Review of a minibinder against an Amborella CCHC-type zinc finger protein

The starting design was an 89-residue helical minibinder, modelled against a mostly helical face of a CCHC-type zinc finger protein from Amborella trichopoda. All structures and binding outcomes described here were computed rather than measured.

Target sequence, possibly a single domain: MSTAKELWEVLEAKYKEDACRKKYLISRYLNFKITEENLVLAQIHDFQIIANELASNGIKFDNLFHVEAIIDKLLPSWKDYKNTLMHKSEDFSLEQLMTHLRIEEETRLRDKKEYKSQMAIRAHAVEGSRKKKPTTEKGMKIEDNKEEKKDSKV

Starting binder sequence: SAKYRLFVLLYENDSYPKINGLLNKFIIFDQQVQKGNSSSIIDEFEKYVEEEFDIMEKEKKENGEYEDVDISELREAFRAYIKDIKKNQ

Predicted starting complex, target first:
């Protein structure tokens, strides 16, 4: 009992300043937040920078720790996907997780774009025809070749 | 992982001076384990932290301290973390 207390008092006295510094770095890691305003993958890249800073300061988290932290930080709007990932978190390398997240974000962005495109098409159809050309010259044709499509995730 | 859960629980409650002190010691302990220090440091840390949890439970029961703290959850997370560390020794 007193031996354990004595050991830890000596260790704390020796490493107090280093522990305080590391505590701040760990706090930055734990308090990092992902927001709706930016791409999820870009924000996770920023989180990875924080994780790398921790590692360079001697604070190393194993793969499962870091994978769980990323999943925990996903947006509330991703709740069902987040729960699915947490059930499988032991099966993921970090690289595999990032691949899954990229695909999910791309899917969500494509679905949002398709919905917006459908609404724009309906509004356009109500306004009637845009194509009014006098046929004063033969062989003159104008084709609209530009259609906005898919496929960037936010 | 048991380590992630333990960190989260300690940081959520670090406004309590004793829990903040445990967090500091946990950071030091984890670093010492990563350096490959002996199993005796693990046993001494386990003993120390369990005694601190016992003190907190007593203060909660007798004085109403730590009312917002689930001490049993902290203790379970700590024990899971220690079990994982001992498995790797």
């Amino acid at each position: 009992m007193s031996t354990a207390k004595e050991l830890w008092e000596v260790l704390e006295a020796k490493y107090k300043e280093d522990a305080c510094r590391k505590k701040y770095l760990i706090s930055r890691y734990l308090n990092f937040k992902i927001t709706e305003e930016n791409l999820v993958l870009a924000q996770i890249h920023d989180f990875q920078i924080i994780a790398n800073e921790l590692a360079s300061n001697g604070i190393k988290f194993d793969n499962l720790f870091h994978v769980e932290a990323i999943i925990d930080k996903l947006l509330p709007s991703w709740k069902d996907y987040k729960n699915t990932l947490m059930h499988k978190s032991e099966d993921f390398s970090l690289e595999q997780l990032m691949t899954h997240l990229r695909i999910e974000e791309e899917t969500r962005l494509r679905d949002k774009k398709e919905y917006k495109s459908q609404m724009a098409i309906r509004a356009h159809a109500v306004e009637g025809s845009r194509k009014k050309k006098p046929t004063t010259e033969k062989g003159m044709k104008i084709e609209d070749n530009k259609e906005e499509k898919k496929d960037s995730k936010v | 992982s048991a380590k992630y859960r333990l960190f989260v629980l300690l940081y959520e409650n670090d406004s309590y001076p004793k829990i903040n002190g445990l967090l500091n010691k946990f950071i030091i302990f984890d670093q010492q384990v990563q350096k490959g220090n002996s199993s005796s440091i693990i046993d001494e840390f386990e003993k120390y932290v369990e005694e601190e949890f016992d003190i907190m439970e007593k203060e909660k029961k007798e004085n109403g301290e730590y009312e917002d703290v689930d001490i049993s959850e902290l203790r379970e997370a700590f024990r899971a973390y220690i079990k994982d560390i001992k498995k790797n020794q």

The binder's first helix laid Y4, F7 and Y11 across a patch formed by target I26, L30, F61 and F65. Its second helix set L23 and I27 against target K23, while binder K25, I28, F29, I41 and F45 gathered around target W8. Each candidate was compared with the reference, meaning the best design up to that point.

1. In this binder, Y48→F was predicted to boost binding. Removing the hydroxyl shifted this third-helix ring from target K5 to W8, plausibly a better partner for a nonpolar aromatic, and binder Y4 also picked up target E68. The candidate became the reference.

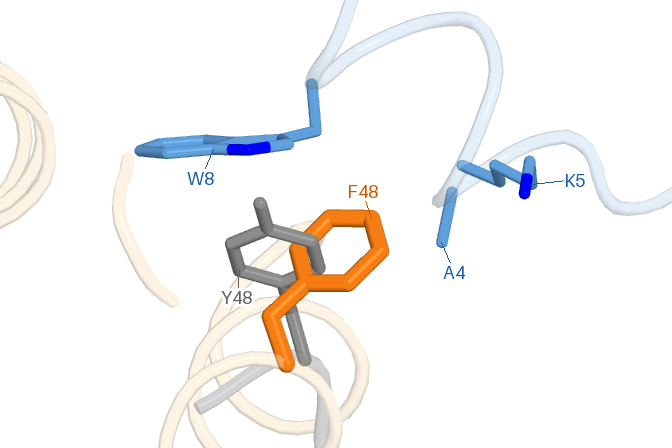
Y48→F beside target A4, K5 and W8, with the old side chain gray, the new one orange and target residues blue. Throughout, dashed lines are the polar contacts of just the one model drawn; some don't hold up in repeat predictions, and the text doesn't count them.

2. The computed effect of I27→D on binding was strongly unfavorable. Isoleucine had nestled among target A19, K22, K23 and I26, whereas the aspartate candidate could not be placed reliably. Despite their charged tips, those lysines probably offered this position their hydrocarbon stems.

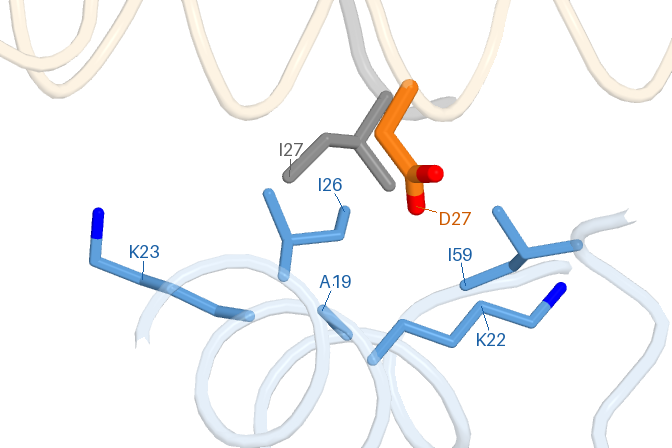
I27→D with target A19, K22, K23 and I26.

3. My read on I27→V was a large loss in predicted affinity. Valine, one carbon smaller, touched target I59 in place of isoleucine's partners, and binder Y11 lost target K23 and I26. New polar contacts elsewhere did not compensate, suggesting that position 27 needed reach as well as hydrophobicity.

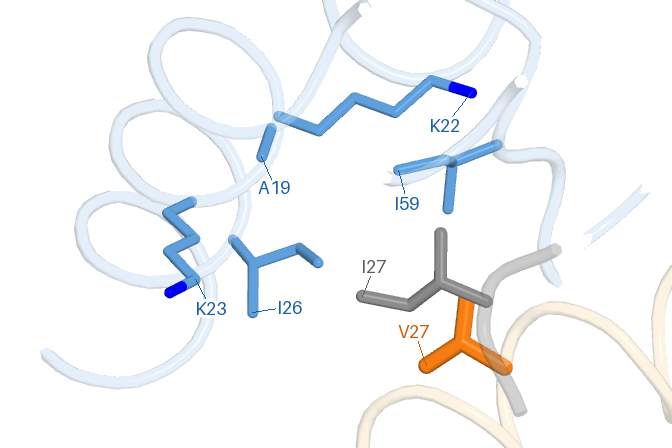
I27→V with target A19, K22, K23, I26 and I59.

4. After I41→L, the modelled binder held the target far more loosely than the reference did. This loop residue kept target W8 but traded L7 for L11, and binder N24 lost a hydrogen bond to target K23. Since the two side chains are isomers, branching probably mattered.

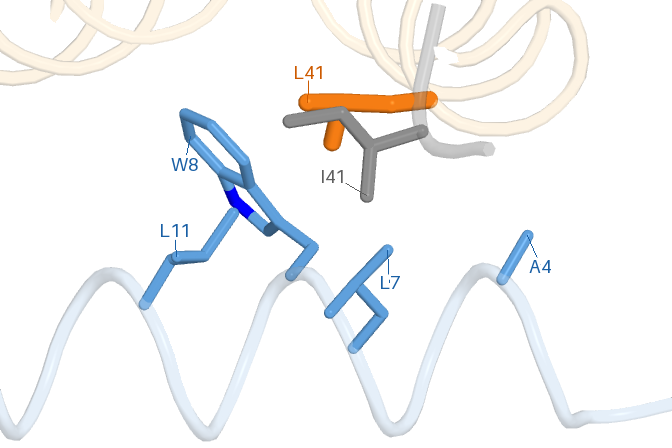
I41→L near target L7, W8 and L11.

5. F7→I reduced predicted binding. The first-helix ring had spanned target I26 and F65, but isoleucine reached only I26. Binder S1 and K3 also lost their contacts as Y4 gained target K60 and F61, so the ring may have helped seat this end of the helix.

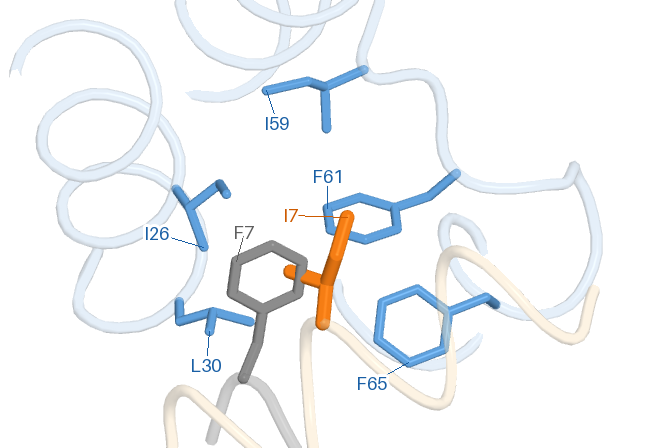
F7→I facing target I26, F61 and F65.

6. For S1→D, the predicted effect was strongly unfavorable. The terminal serine had rested on target L64, with its backbone hydrogen-bonded to target E68. The candidate adopted a different pose in which aspartate merely grazed target V126, perhaps because E68 repelled the added negative charge.

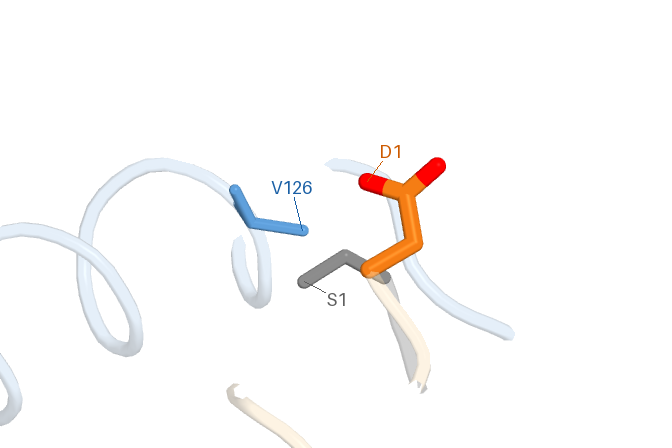
S1→D near target V126, with the old binder laid onto the new pose.

7. I read S1→A as a probable loss in computed affinity. Alanine preserved the backbone hydrogen bond to target E68 but gave up L64. The cost was smaller than with aspartate, yet it suggested that serine's side chain contributed to the fit.

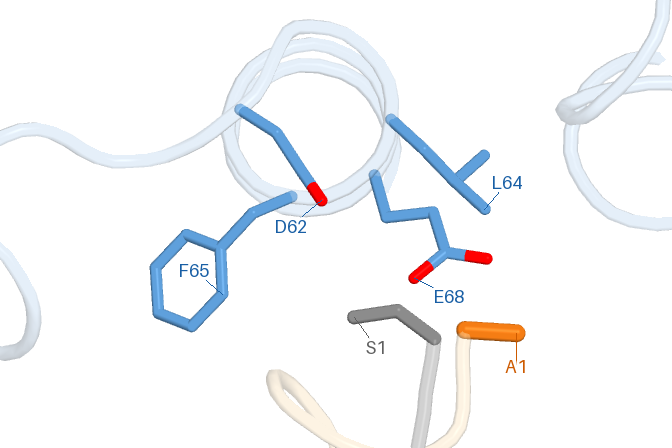
S1→A beside target L64, F65 and E68.

8. With L23→F, the binder was expected to grip more tightly than the reference. The larger second-helix side chain kept target K23 and added I26. Binder D14 formed a salt bridge with target K23, while binder Y11 left target K23 and I26 and gained a hydrogen bond to target N31. The substitution was carried forward alongside F48.

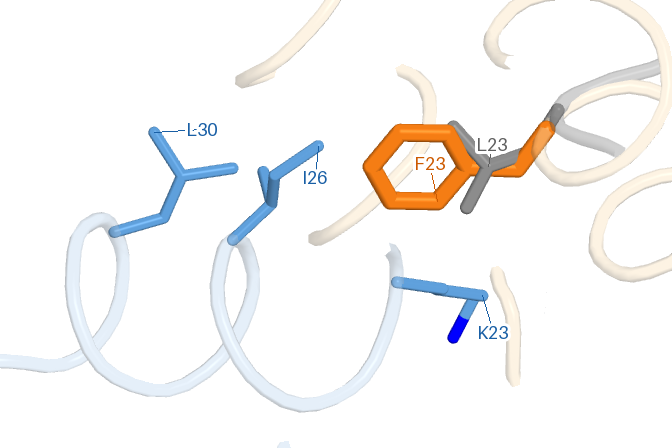
L23→F with target K23, I26 and L30.

9. In this background, Y4→V lowered predicted binding. Tyrosine had lain along target F65, E68, A69 and D72, hydrogen-bonding to D72. Valine touched only target F61 and F65, and binder S1 and K3 lost their hold. New contacts from binder V8 and N24 apparently could not replace the long, polar-tipped ring.

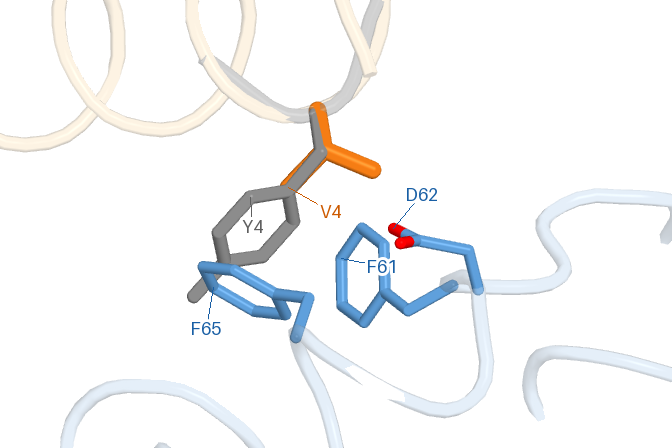
Y4→V near target F61, D62 and F65, with the old binder laid onto the new pose.

10. The computed effect of F23→W was essentially null. Tryptophan extended the contact from target K23 and I26 to S27 and L30, and binder N20 and N24 gained hydrogen bonds to target K23, but the binder's D14 salt bridge disappeared. There seemed to be room for extra bulk without any reward for it, and F23 stayed.

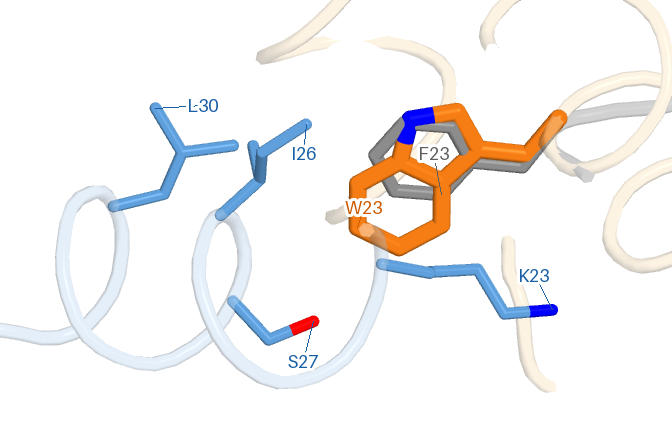
F23→W against target K23, I26, S27 and L30.

11. My reading of I27→Q was a steep drop in predicted affinity. Glutamine hydrogen-bonded to target Y15 instead of filling isoleucine's site, and binder F23, I28 and Q31 each lost an interaction. Together with aspartate and valine, this pointed to a closely fitted nonpolar site.

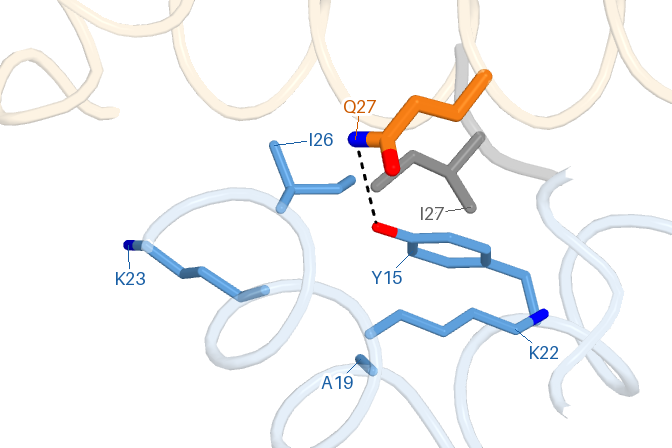
I27→Q among target Y15, A19, K22, K23 and I26.

12. After F23→Q, the modelled binder held on about as tightly as the reference, which was retained. Glutamine kept target K23 but not I26, while binder Y11 returned to target I26 and the K23 backbone, leaving target N31. Because a polar residue matched both aromatics, ring packing alone could not explain phenylalanine's advantage over leucine.

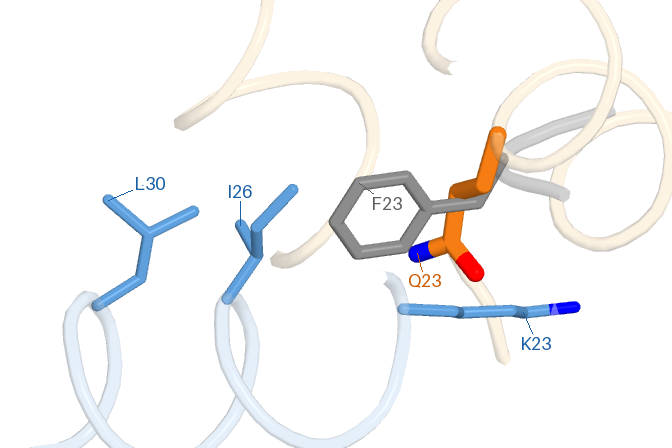
F23→Q beside target K23, I26 and L30.

13. F29→E sharply reduced predicted binding. The second-helix phenylalanine had leaned on target W8, and with glutamate no dependable binding arrangement emerged. A charge was probably hard to accommodate in the largely nonpolar cluster around that tryptophan.

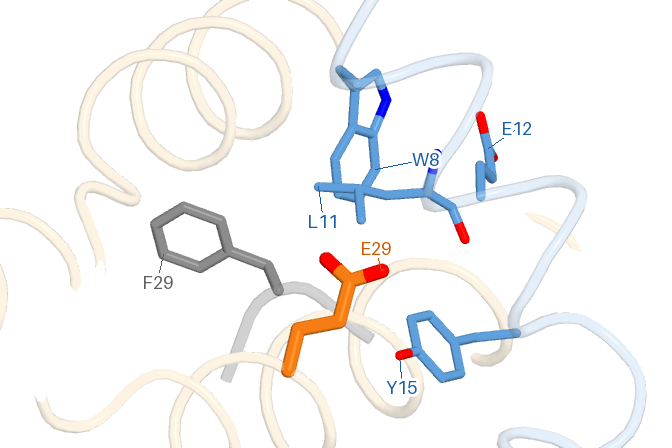
F29→E near target W8, L11, E12 and Y15, with the variant laid onto the earlier design's pose.

14. The prediction for Q31→N was unfavorable. This second-helix glutamine had both lain against target K22 and hydrogen-bonded to it, whereas asparagine only brushed target K22 and G58. The same amide on a shorter stem apparently fell short of its partner.

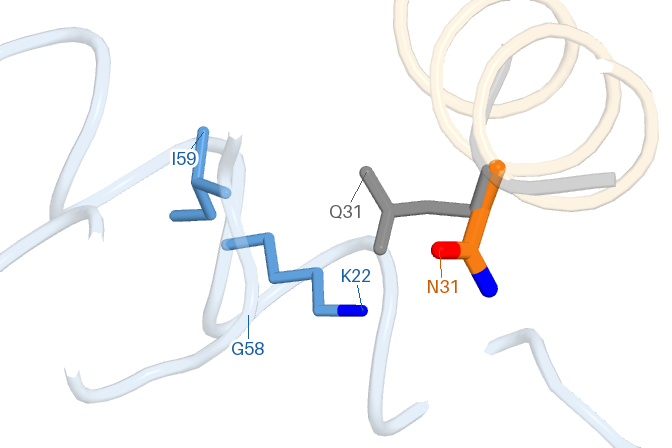
Q31→N with target K22, G58 and I59.

15. I took Y11→W to make no real difference to predicted affinity. Tryptophan covered target S27, L30 and N31 as tyrosine had, but without the hydrogen bond to N31. Aromatic coverage may have mattered more than that bond, and the reference kept Y11.

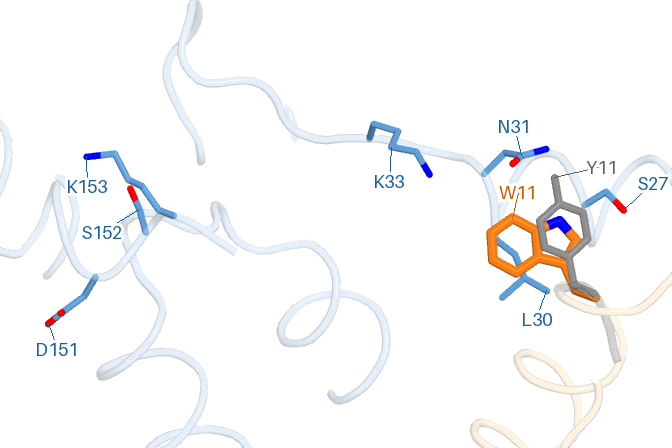
Y11→W over target S27, L30 and N31.

16. After I28→A, the computed hold was far looser than that of the reference. Isoleucine had reached from the second helix to target W8, Y15 and A19, while alanine made no lasting contact. Binder I27, I41 and E44 also lost contacts, suggesting that bulk here steadied the surrounding interface.

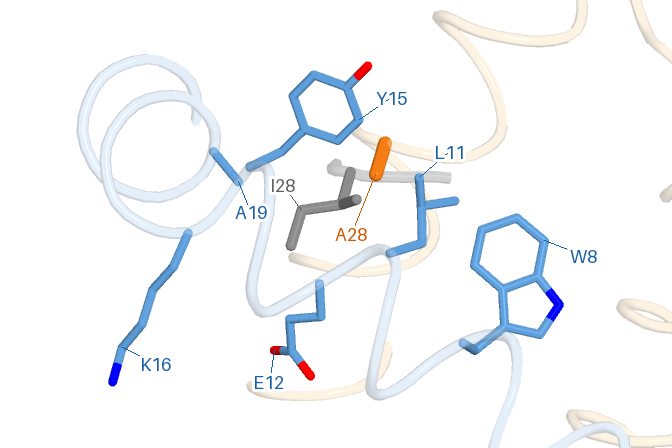
I28→A among target W8, Y15 and A19.

17. In this binder, N24→E improved predicted binding. Asparagine had only skimmed target A19, C20 and K23 from the second helix, whereas the longer glutamate settled against them, and binder N20 gained packing with target K23. Reach was the likelier cause than charge, since no salt bridge appeared. The substitution was kept.

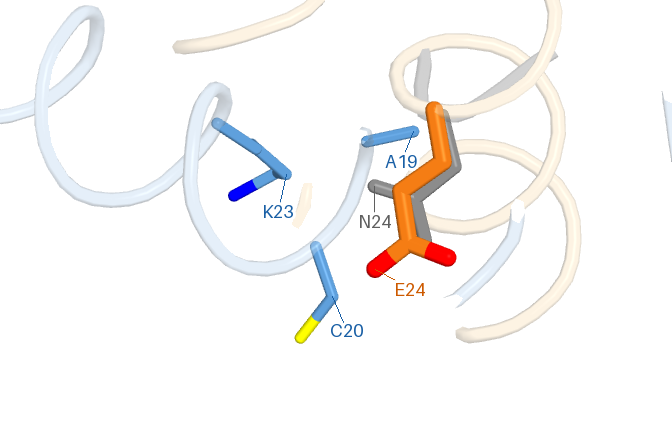
N24→E against target A19, C20 and K23.

The best design was L23→F + N24→E + Y48→F. It was predicted to bind far better than the starting design, with a confidently modelled interface.

Final binder sequence: SAKYRLFVLLYENDSYPKINGLFEKFIIFDQQVQKGNSSSIIDEFEKFVEEEFDIMEKEKKENGEYEDVDISELREAFRAYIKDIKKNQ

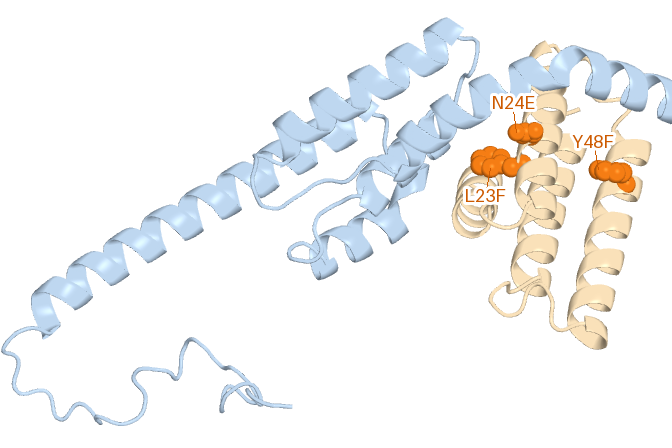
The whole final complex, with the target pale blue, the binder pale orange and the substituted side chains F23, E24 and F48 as orange spheres.

The predictions favored closely fitted nonpolar side chains at the center of the interface: binder I27 against target A19, K22, K23 and I26, and binder I28, F29 and I41 around target W8. Every substitution tried at these positions was very costly, whether it changed size, polarity or branching. Toward the binder's N-terminus, they favored serine at position 1 and the rings of Y4 and F7 near target F65, and strongly disfavored aspartate at position 1.

Elsewhere on the binder, the predictions preferred phenylalanine to tyrosine at 48, and longer polar side chains to asparagine: glutamate at 24 and glutamine at 31. Positions 11 and 23 offered the most freedom, with tyrosine or tryptophan serving at 11, and phenylalanine, tryptophan or glutamine faring alike at 23, where leucine was the weaker choice.